Side-chain swaps in a minibinder against a deazaflavin-dependent oxidoreductase

Target sequence: MQVARAIATVNKYVTNRVQGLWAWLIPPWAVVHHTGRTSGRAFRTPIVGFRTPQGFAIPMLYGPESQWVKNLVAAGGGEIQRGGKRYEFTGPRVISSSDITAKGIAGVYTRSAATALVGTIGRAV

Starting binder sequence: QAGGMSVVVRDGLLILSLAGREPEVLPSAEALRARLRRKARERGLPPENPEPMVAYESLVRQAREAARTGNRAAFEQIREDLAMLARAV

The predicted pose of the binder on its target:
Amino acid sequence: MQVARAIATVNKYVTNRVQGLWAWLIPPWAVVHHTGRTSGRAFRTPIVGFRTPQGFAIPMLYGPESQWVKNLVAAGGGEIQRGGKRYEFTGPRVISSSDITAKGIAGVYTRSAATALVGTIGRAV
Amino acid sequence: QAGGMSVVVRDGLLILSLAGREPEVLPSAEALRARLRRKARERGLPPENPEPMVAYESLVRQAREAARTGNRAAFEQIREDLAMLARAV
């Protein structure tokens, strides 16, 4: 059964409130800011993400059915908060992890998931 | 034959054996999670950081599948990945 998914759901709610404070300070951690496609509300979700030749890649550790993935795709983007700065994130698309070039720890996270969300990181906002 | 690859979890250890190589001995997922929770408490940080653990557990599952199917190249890559992730967290 989906024990890992249940744990991930609980951790999402608990860690998003507290982890949002320190996640943006510690690479490879970042926070994606996204808008609910039905509610229009703003949400923040901690993620791991990396610059790659294919764009800014966010491995889908919890799979493509995650709400933050759906929200970013529906809106055509959102914002990435990393290293104390916020950046536009545009043009998100789902890519197989096998199509992403990544070395070191970025490669480890990428290979641990079947897919990643890849998009363009733009200007600081 | 699924030649000489095994994944064993024992006494807080993850043991990844590959014929012709020294076994890789790493923390079990449970042991690594306990270490991360302890570090977070000592620093006043949130008690859990699930992303490294989700990745680690996924890689362990992939290692077991590679061993079951005899995919040596995948097993070798996963051993390196697990070792790197365990060092990083």

The target was a nitroreductase family deazaflavin-dependent oxidoreductase from Actinomycetes. Its site combined helical residues (Ile105, Val108, Tyr109, Arg111, Ser112), strand residues (Trp29, Pro46, Ile47, Val48) and loop residues (Leu61, Tyr62, Gly104, Ala113). The 89-residue starting binder, which served as the first lead, met this largely nonpolar surface mainly through helices 2 and 3. All swaps were in the binder. Structures and binding changes alike came from a computational model and were not measured.

1. Predicted binding improved after Glu48Ser and Met84His. Binder loop position 48 had no steady target contact with either side chain, while His84 on helix 3 lay against target Gly104, Ile105 and Val108, as methionine had. These unchanged contacts did not explain the gain. Both swaps were carried forward.

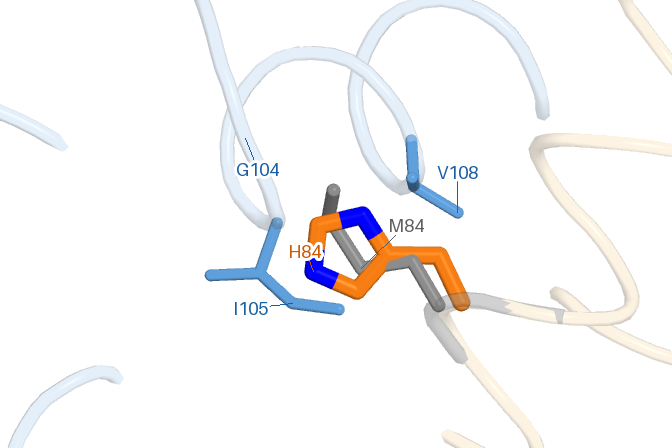
Met84His beside target Gly104, Ile105 and Val108, with the old side chain gray, the new one orange and target residues blue. Here and below, any dashes link polar atoms that lie close in one sampled model; a bond that most other predictions lack is treated as absent in the text.

2. Under Leu59Ala and His84Tyr, modelled binding was far worse than for the current lead, and the binder could not be placed reliably. Alanine removed most of a helix 2 side chain that had rested on target Ser112, and tyrosine brought a larger ring to the position facing Gly104, Ile105 and Val108. Lost packing, crowding or both may have been responsible.

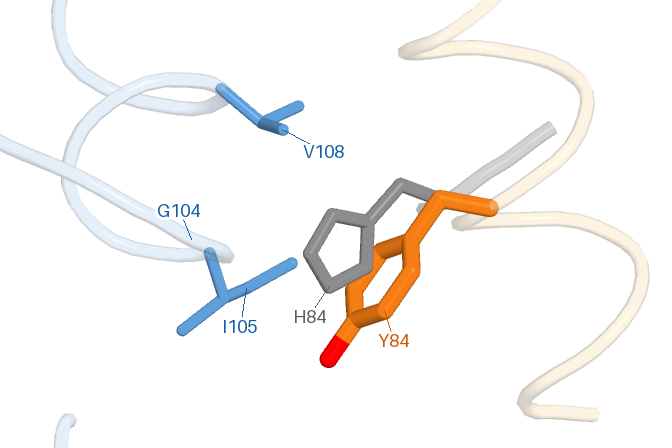
His84Tyr laid onto the earlier pose, with target Gly104, Ile105 and Val108.

3. Predicted affinity following Ser48Ala and Asn49Gln decreased sharply relative to the current lead. No dependable complex emerged. In the lead's loop, Asn49 had touched target Trp29, whereas Ser48 had no regular partner. The contacts gave little reason for so large a loss from such conservative swaps.

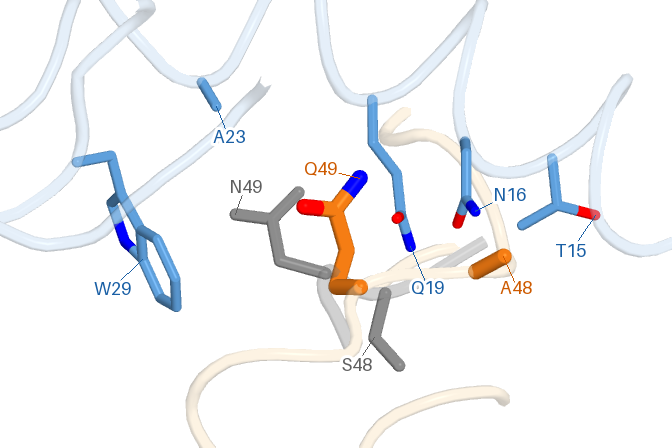
Asn49Gln and Ser48Ala laid onto the earlier pose, with target Asn16, Gln19, Ala23 and Trp29.

4. With Pro52Val, Gln77Ile and His84Arg, the binder was expected to bind far less tightly, and its placement became uncertain. All three positions had met the target: Pro52 at Trp29, Gln77 at Arg111, and His84 at the patch around Val108. Arginine may have been unsuited to a nonpolar patch near the positive target Arg111, although its effect was not isolated.

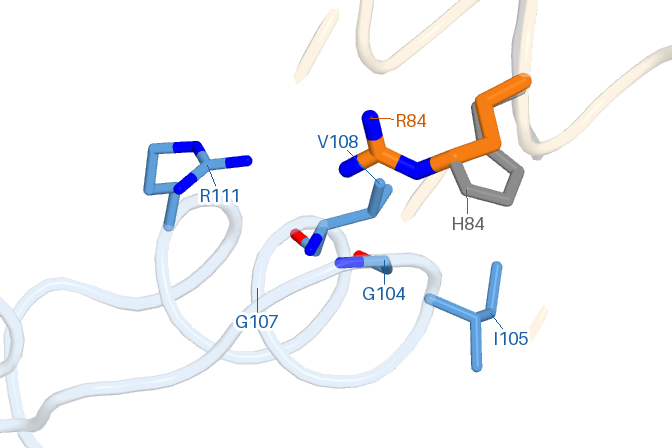
His84Arg laid onto the earlier pose, with target Ile105, Val108 and Arg111.

5. Computed binding deteriorated severely after Ser48Lys and Asp81Trp, leaving no credible pose. Binder Asp81 on helix 3 had packed against target Val108 and formed a salt bridge with Arg111. Tryptophan removed that charge and added considerable bulk, a likelier cause than the swap at binder position 48, which had lacked a steady contact.

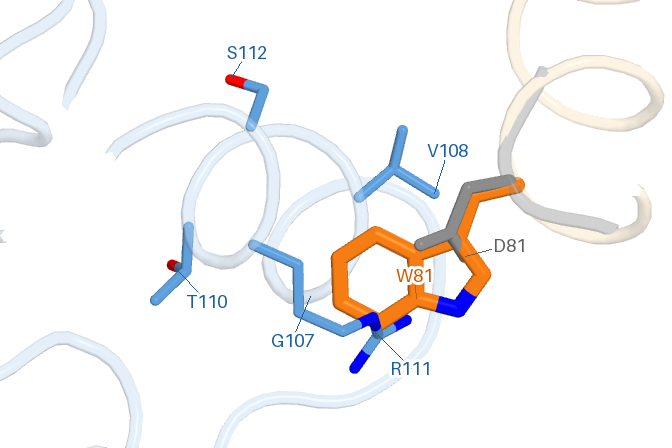
Asp81Trp laid onto the earlier pose, with target Val108, Arg111 and Ser112.

6. Under Ala34Glu, Glu51Leu and His84Met, predicted binding was better. On helix 2, Glu51 had lain against target Trp29, Val48 and Leu61; in a shifted pose, Leu51 met Pro46, Ile47, Leu61 and Tyr62. Leucine plausibly suited this nonpolar surface better than a carboxylate, which is costly to remove from water, but the swap was not tested alone. The restored Met84 kept the same partners as histidine, Glu34 on helix 1 made no lasting contact, and binder Asn49 lost its packing against target Trp29. This design became the current lead.

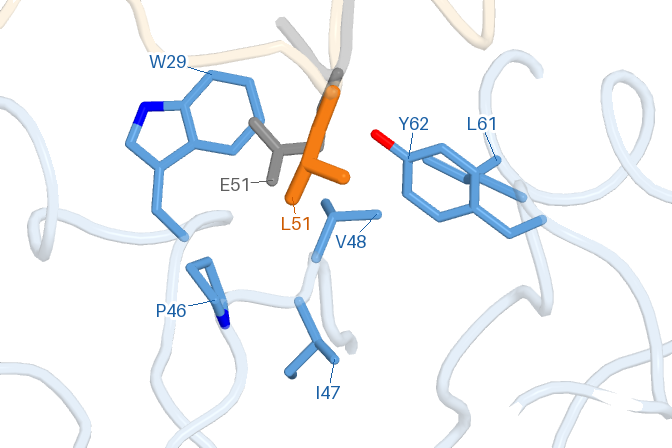
Glu51Leu with target Trp29, Pro46, Ile47, Val48, Leu61 and Tyr62.

7. Modelled affinity following Leu45Lys, Leu51Tyr and Pro52Met decreased. The pose shifted, and Tyr51 kept leucine's partners while adding target Trp29, Val48 and a hydrogen bond to the Pro46 backbone. Met52, however, only grazed target Tyr109, whereas proline had rested on Trp29. Binder position 45 remained unengaged. Loss of the proline, or the cost of accommodating tyrosine, may have outweighed the added contacts.

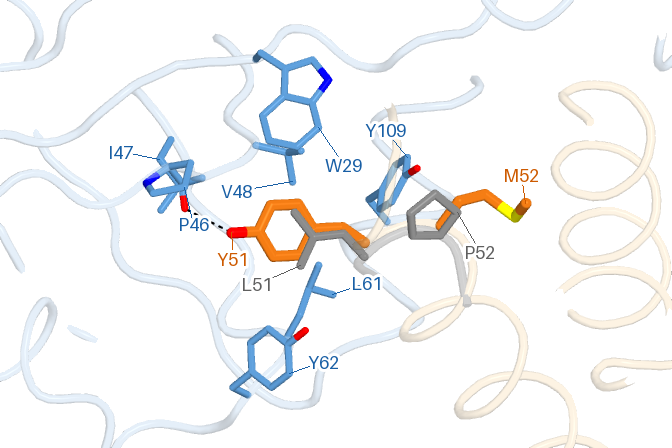
Leu51Tyr and Pro52Met with target Trp29, Pro46 and Tyr109, the old binder laid onto the new pose.

8. With Leu51Gln and Met84Ala, the binder was expected to bind less tightly. Gln51 hydrogen-bonded to the target Pro46 backbone and met Ile47, Val48 and Leu61, but lost Tyr62. Ala84 scarcely reached target Ile105 and Val108. The pose shifted and binder Asn49 regained target Trp29, apparently too little to offset the nonpolar packing given up.

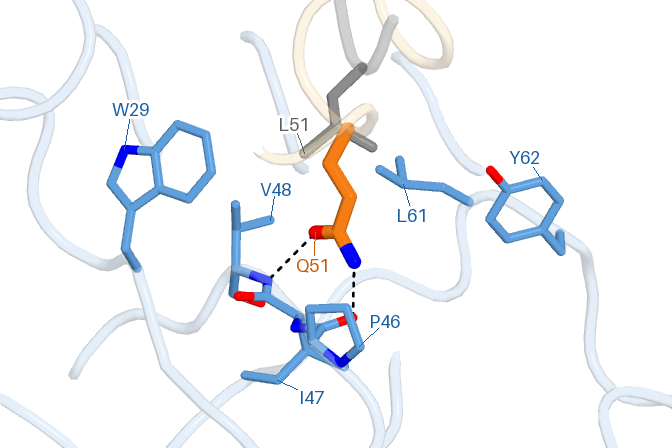
Leu51Gln with target Pro46, Ile47, Val48, Leu61 and Tyr62.

9. Predicted binding deteriorated greatly after Leu45Tyr, Ala55Lys and Asp81Glu, and no reliable arrangement was found. Binder Ala55 had sat against target Tyr109, where a long, charged lysine may not have fitted. Glu81 kept the negative charge, but its extra length could have disturbed the pairing with target Arg111. Binder Leu45 had no steady partner in the current lead.

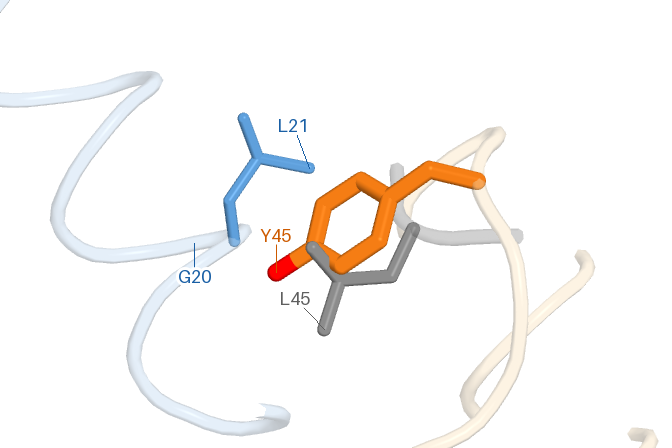
Leu45Tyr laid onto the earlier pose, with target Gly20 and Leu21.

10. Under Leu51Asn and Asp81Gly, computed binding was far worse, with no well-defined complex. Asparagine put a polar amide where leucine had covered target Pro46, Ile47, Leu61 and Tyr62. Glycine removed the acid that paired with target Arg111 and may also have loosened helix 3. Both contact helices were therefore probably compromised.

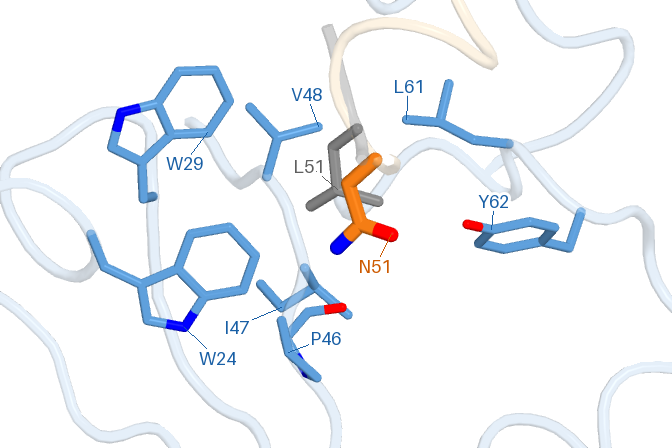
Leu51Asn laid onto the earlier pose, with target Pro46, Ile47, Leu61 and Tyr62.

11. Predicted affinity following Gln77Trp and Met84Ile fell far below that of the current lead. Trp77 still lay against target Arg111, but Ile84 reached only Val108, giving up Gly104 and Ile105. The pose shifted, and binder Val54 lost target Tyr62. The shorter, branched isoleucine seemed unable to span the patch, though the bulk of tryptophan may have contributed.

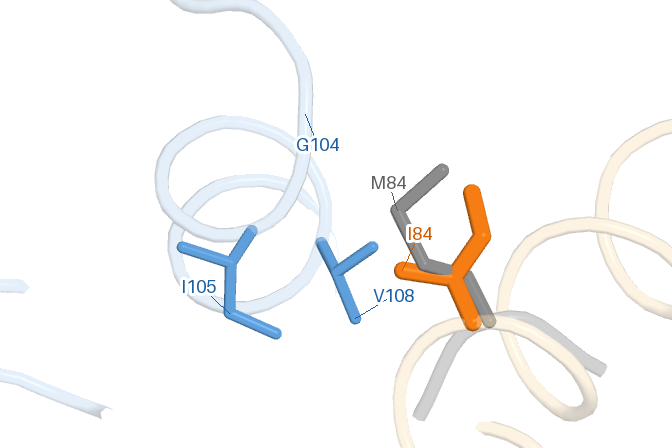
Met84Ile with target Gly104, Ile105 and Val108.

12. With Pro52Asp and Leu85Val, the binder was expected to bind much less tightly and could not be positioned with confidence. Aspartate put a charge where proline had met the ring of target Trp29. Valine, shorter than leucine and less favorable in a helix, may have fallen short of target Val108 and Tyr109, which Leu85 had contacted from helix 3.

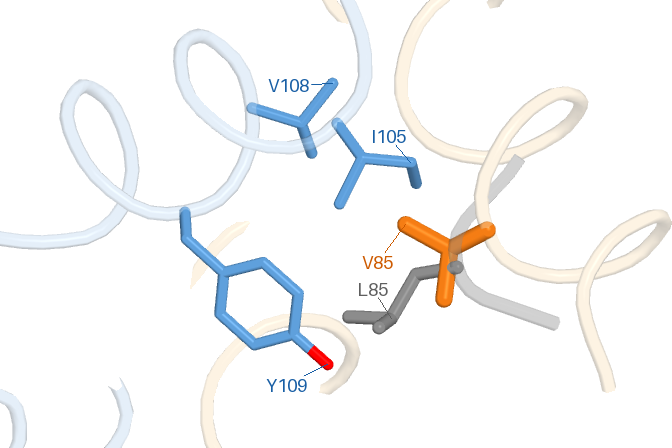
Leu85Val with target Ile105, Val108 and Tyr109.

13. Modelled binding deteriorated steeply after Leu45Ser, Pro52Arg and Leu85Asp, and the pose was unresolved. Binder Leu45 had no regular contact to lose, but the other swaps introduced charges at positions that had faced target Trp29, Val108 and Tyr109. These hydrophobic partners probably offered little compensation for burying a charge, particularly that of aspartate.

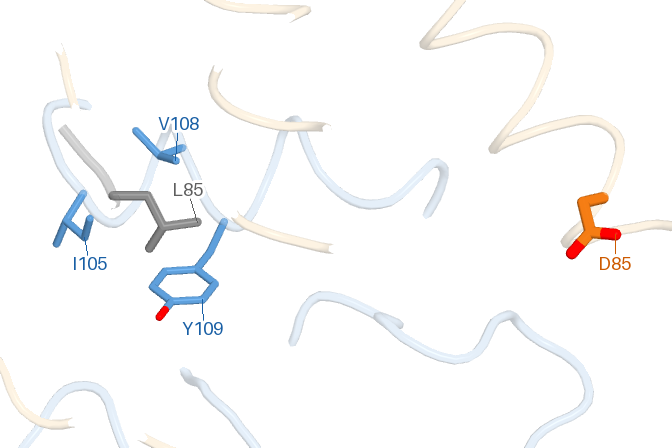
Leu85Asp laid onto the earlier pose, with target Ile105, Val108 and Tyr109.

14. Under Val54Leu and Glu80Arg, predicted binding was better. Leu54 on helix 2 kept valine's partners, target Leu61 and Tyr62, while a shift in pose brought binder Leu51 onto target Val48. Leucine's longer reach and greater helix propensity may have improved the fit. Binder position 80 had no steady contact before or after, although an indirect effect of its charge reversal could not be excluded. Both swaps entered the current lead.

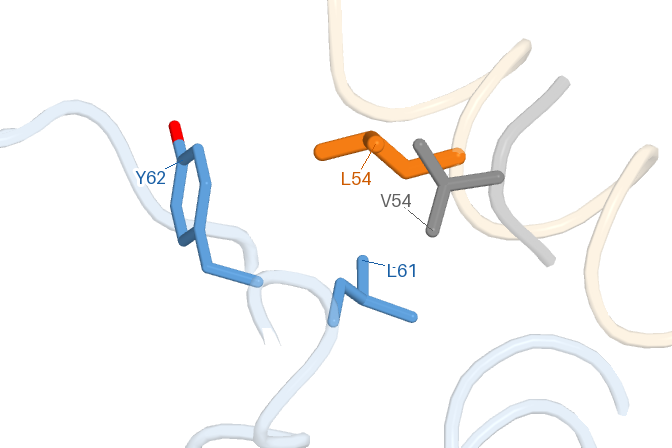
Val54Leu with target Leu61 and Tyr62.

15. Computed affinity following Leu45Ser and Pro50Trp decreased greatly, and no trustworthy pose remained. Neither original residue had consistently touched the target, so lost contacts did not explain the result. Replacing a rigid proline near the start of helix 2 with a bulky ring may have disturbed the neighboring binder residues Leu51 and Pro52.

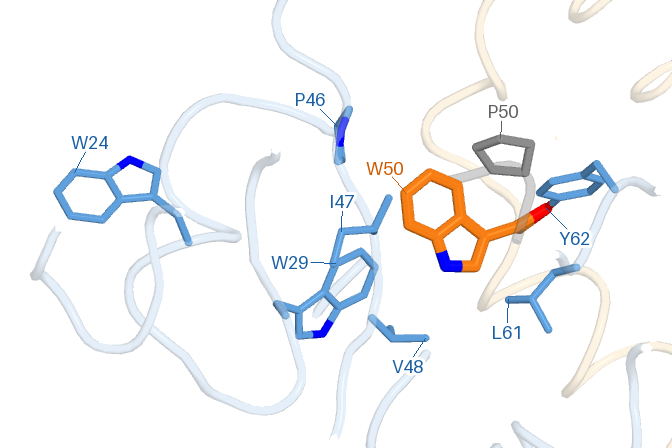
Pro50Trp with target Trp24, Trp29, Leu61 and Tyr62.

16. With Arg43Glu and Pro52Glu, the binder was expected to bind far less tightly. It adopted a different pose, in which Glu52 lay against target Gly104, whereas proline had met Trp29. Binder position 43 on helix 1 had no stable target contact in either design. The result was consistent with a preference for proline at 52, although that residue was never swapped alone.

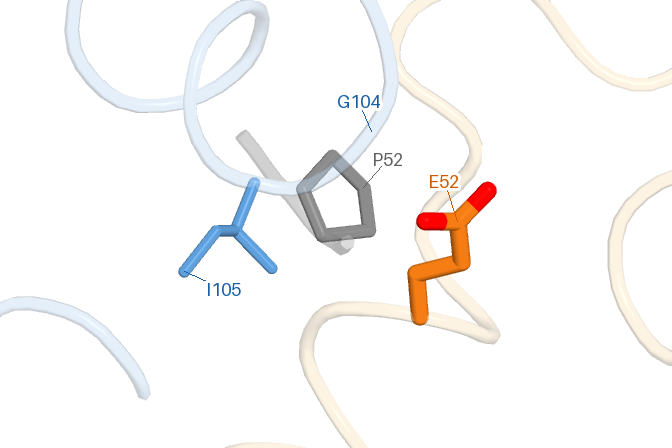
Pro52Glu with target Gly104 and Ile105, the old binder laid onto the new pose.

17. Predicted binding deteriorated sharply after Leu54Met and Leu85Trp. Met54 retained target Leu61 and Tyr62, while Trp85 kept target Tyr109 but exchanged Val108 for Ile105 as the pose shifted. The large indole may have pushed helix 3 out of position, though a cost from the more flexible methionine was also possible.

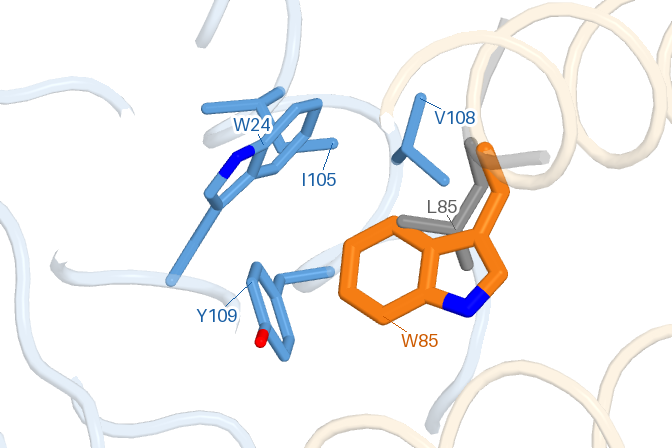
Leu85Trp with target Ile105, Val108 and Tyr109, the old binder laid onto the new pose.

18. Under Asn49Asp and Pro50Gln, modelled binding was essentially unaffected. Binder position 49 lost a glancing contact with target Trp29, and Gln50 just brushed target Tyr62. Both positions appeared peripheral in this pose and tolerated this pair of polar side chains. The current lead was retained.

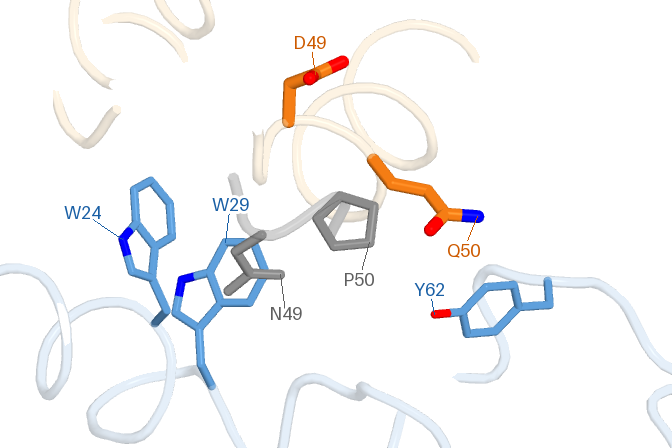
Pro50Gln and Asn49Asp with target Trp24, Trp29 and Tyr62.

Design 14 was the best overall, with a confidently modelled interface and far better predicted binding than the start. It differed from the starting binder by Ala34Glu, Glu48Ser, Glu51Leu, Val54Leu and Glu80Arg.

Final binder sequence: QAGGMSVVVRDGLLILSLAGREPEVLPSAEALRERLRRKARERGLPPSNPLPMLAYESLVRQAREAARTGNRAAFEQIRRDLAMLARAV

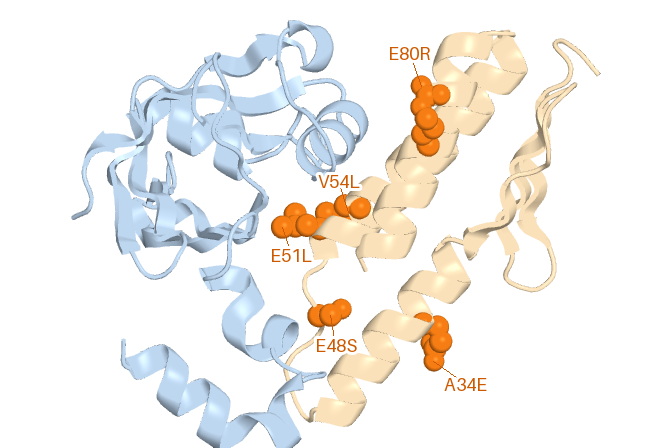
The final complex, with the target pale blue, the binder pale orange and side chains that differ from the start as orange spheres.

The predictions favored two helices presenting nonpolar side chains of moderate size, supported by a few polar contacts. On binder helix 2, Leu51 covered target Trp29, Ile47, Val48, Leu61 and Tyr62, and Leu54 shared the last two. Binder Pro52, the small Ala55 and Leu59 rested on target Trp29, Tyr109 and Ser112, respectively. Binder Ser58 and Gln62, never varied, hydrogen-bonded to the target backbone at Ser112, with Gln62 also reaching Arg111. On helix 3, the favored arrangement paired Asp81 with target Arg111, with binder Gln77 alongside, and set Leu85 against target Val108 and Tyr109. Binder position 84 did best with methionine or histidine, both of which spanned target Gly104, Ile105 and Val108.

Because swaps always came in combination, the changes to avoid remained inferences. The predictions disfavored designs that replaced binder Pro52 or Asp81, put an acid or amide at 51, placed a charge at 55 or 85, or made 84 or 85 shorter or much bulkier. Extra contacts or a new hydrogen bond did not by themselves ensure better predicted binding.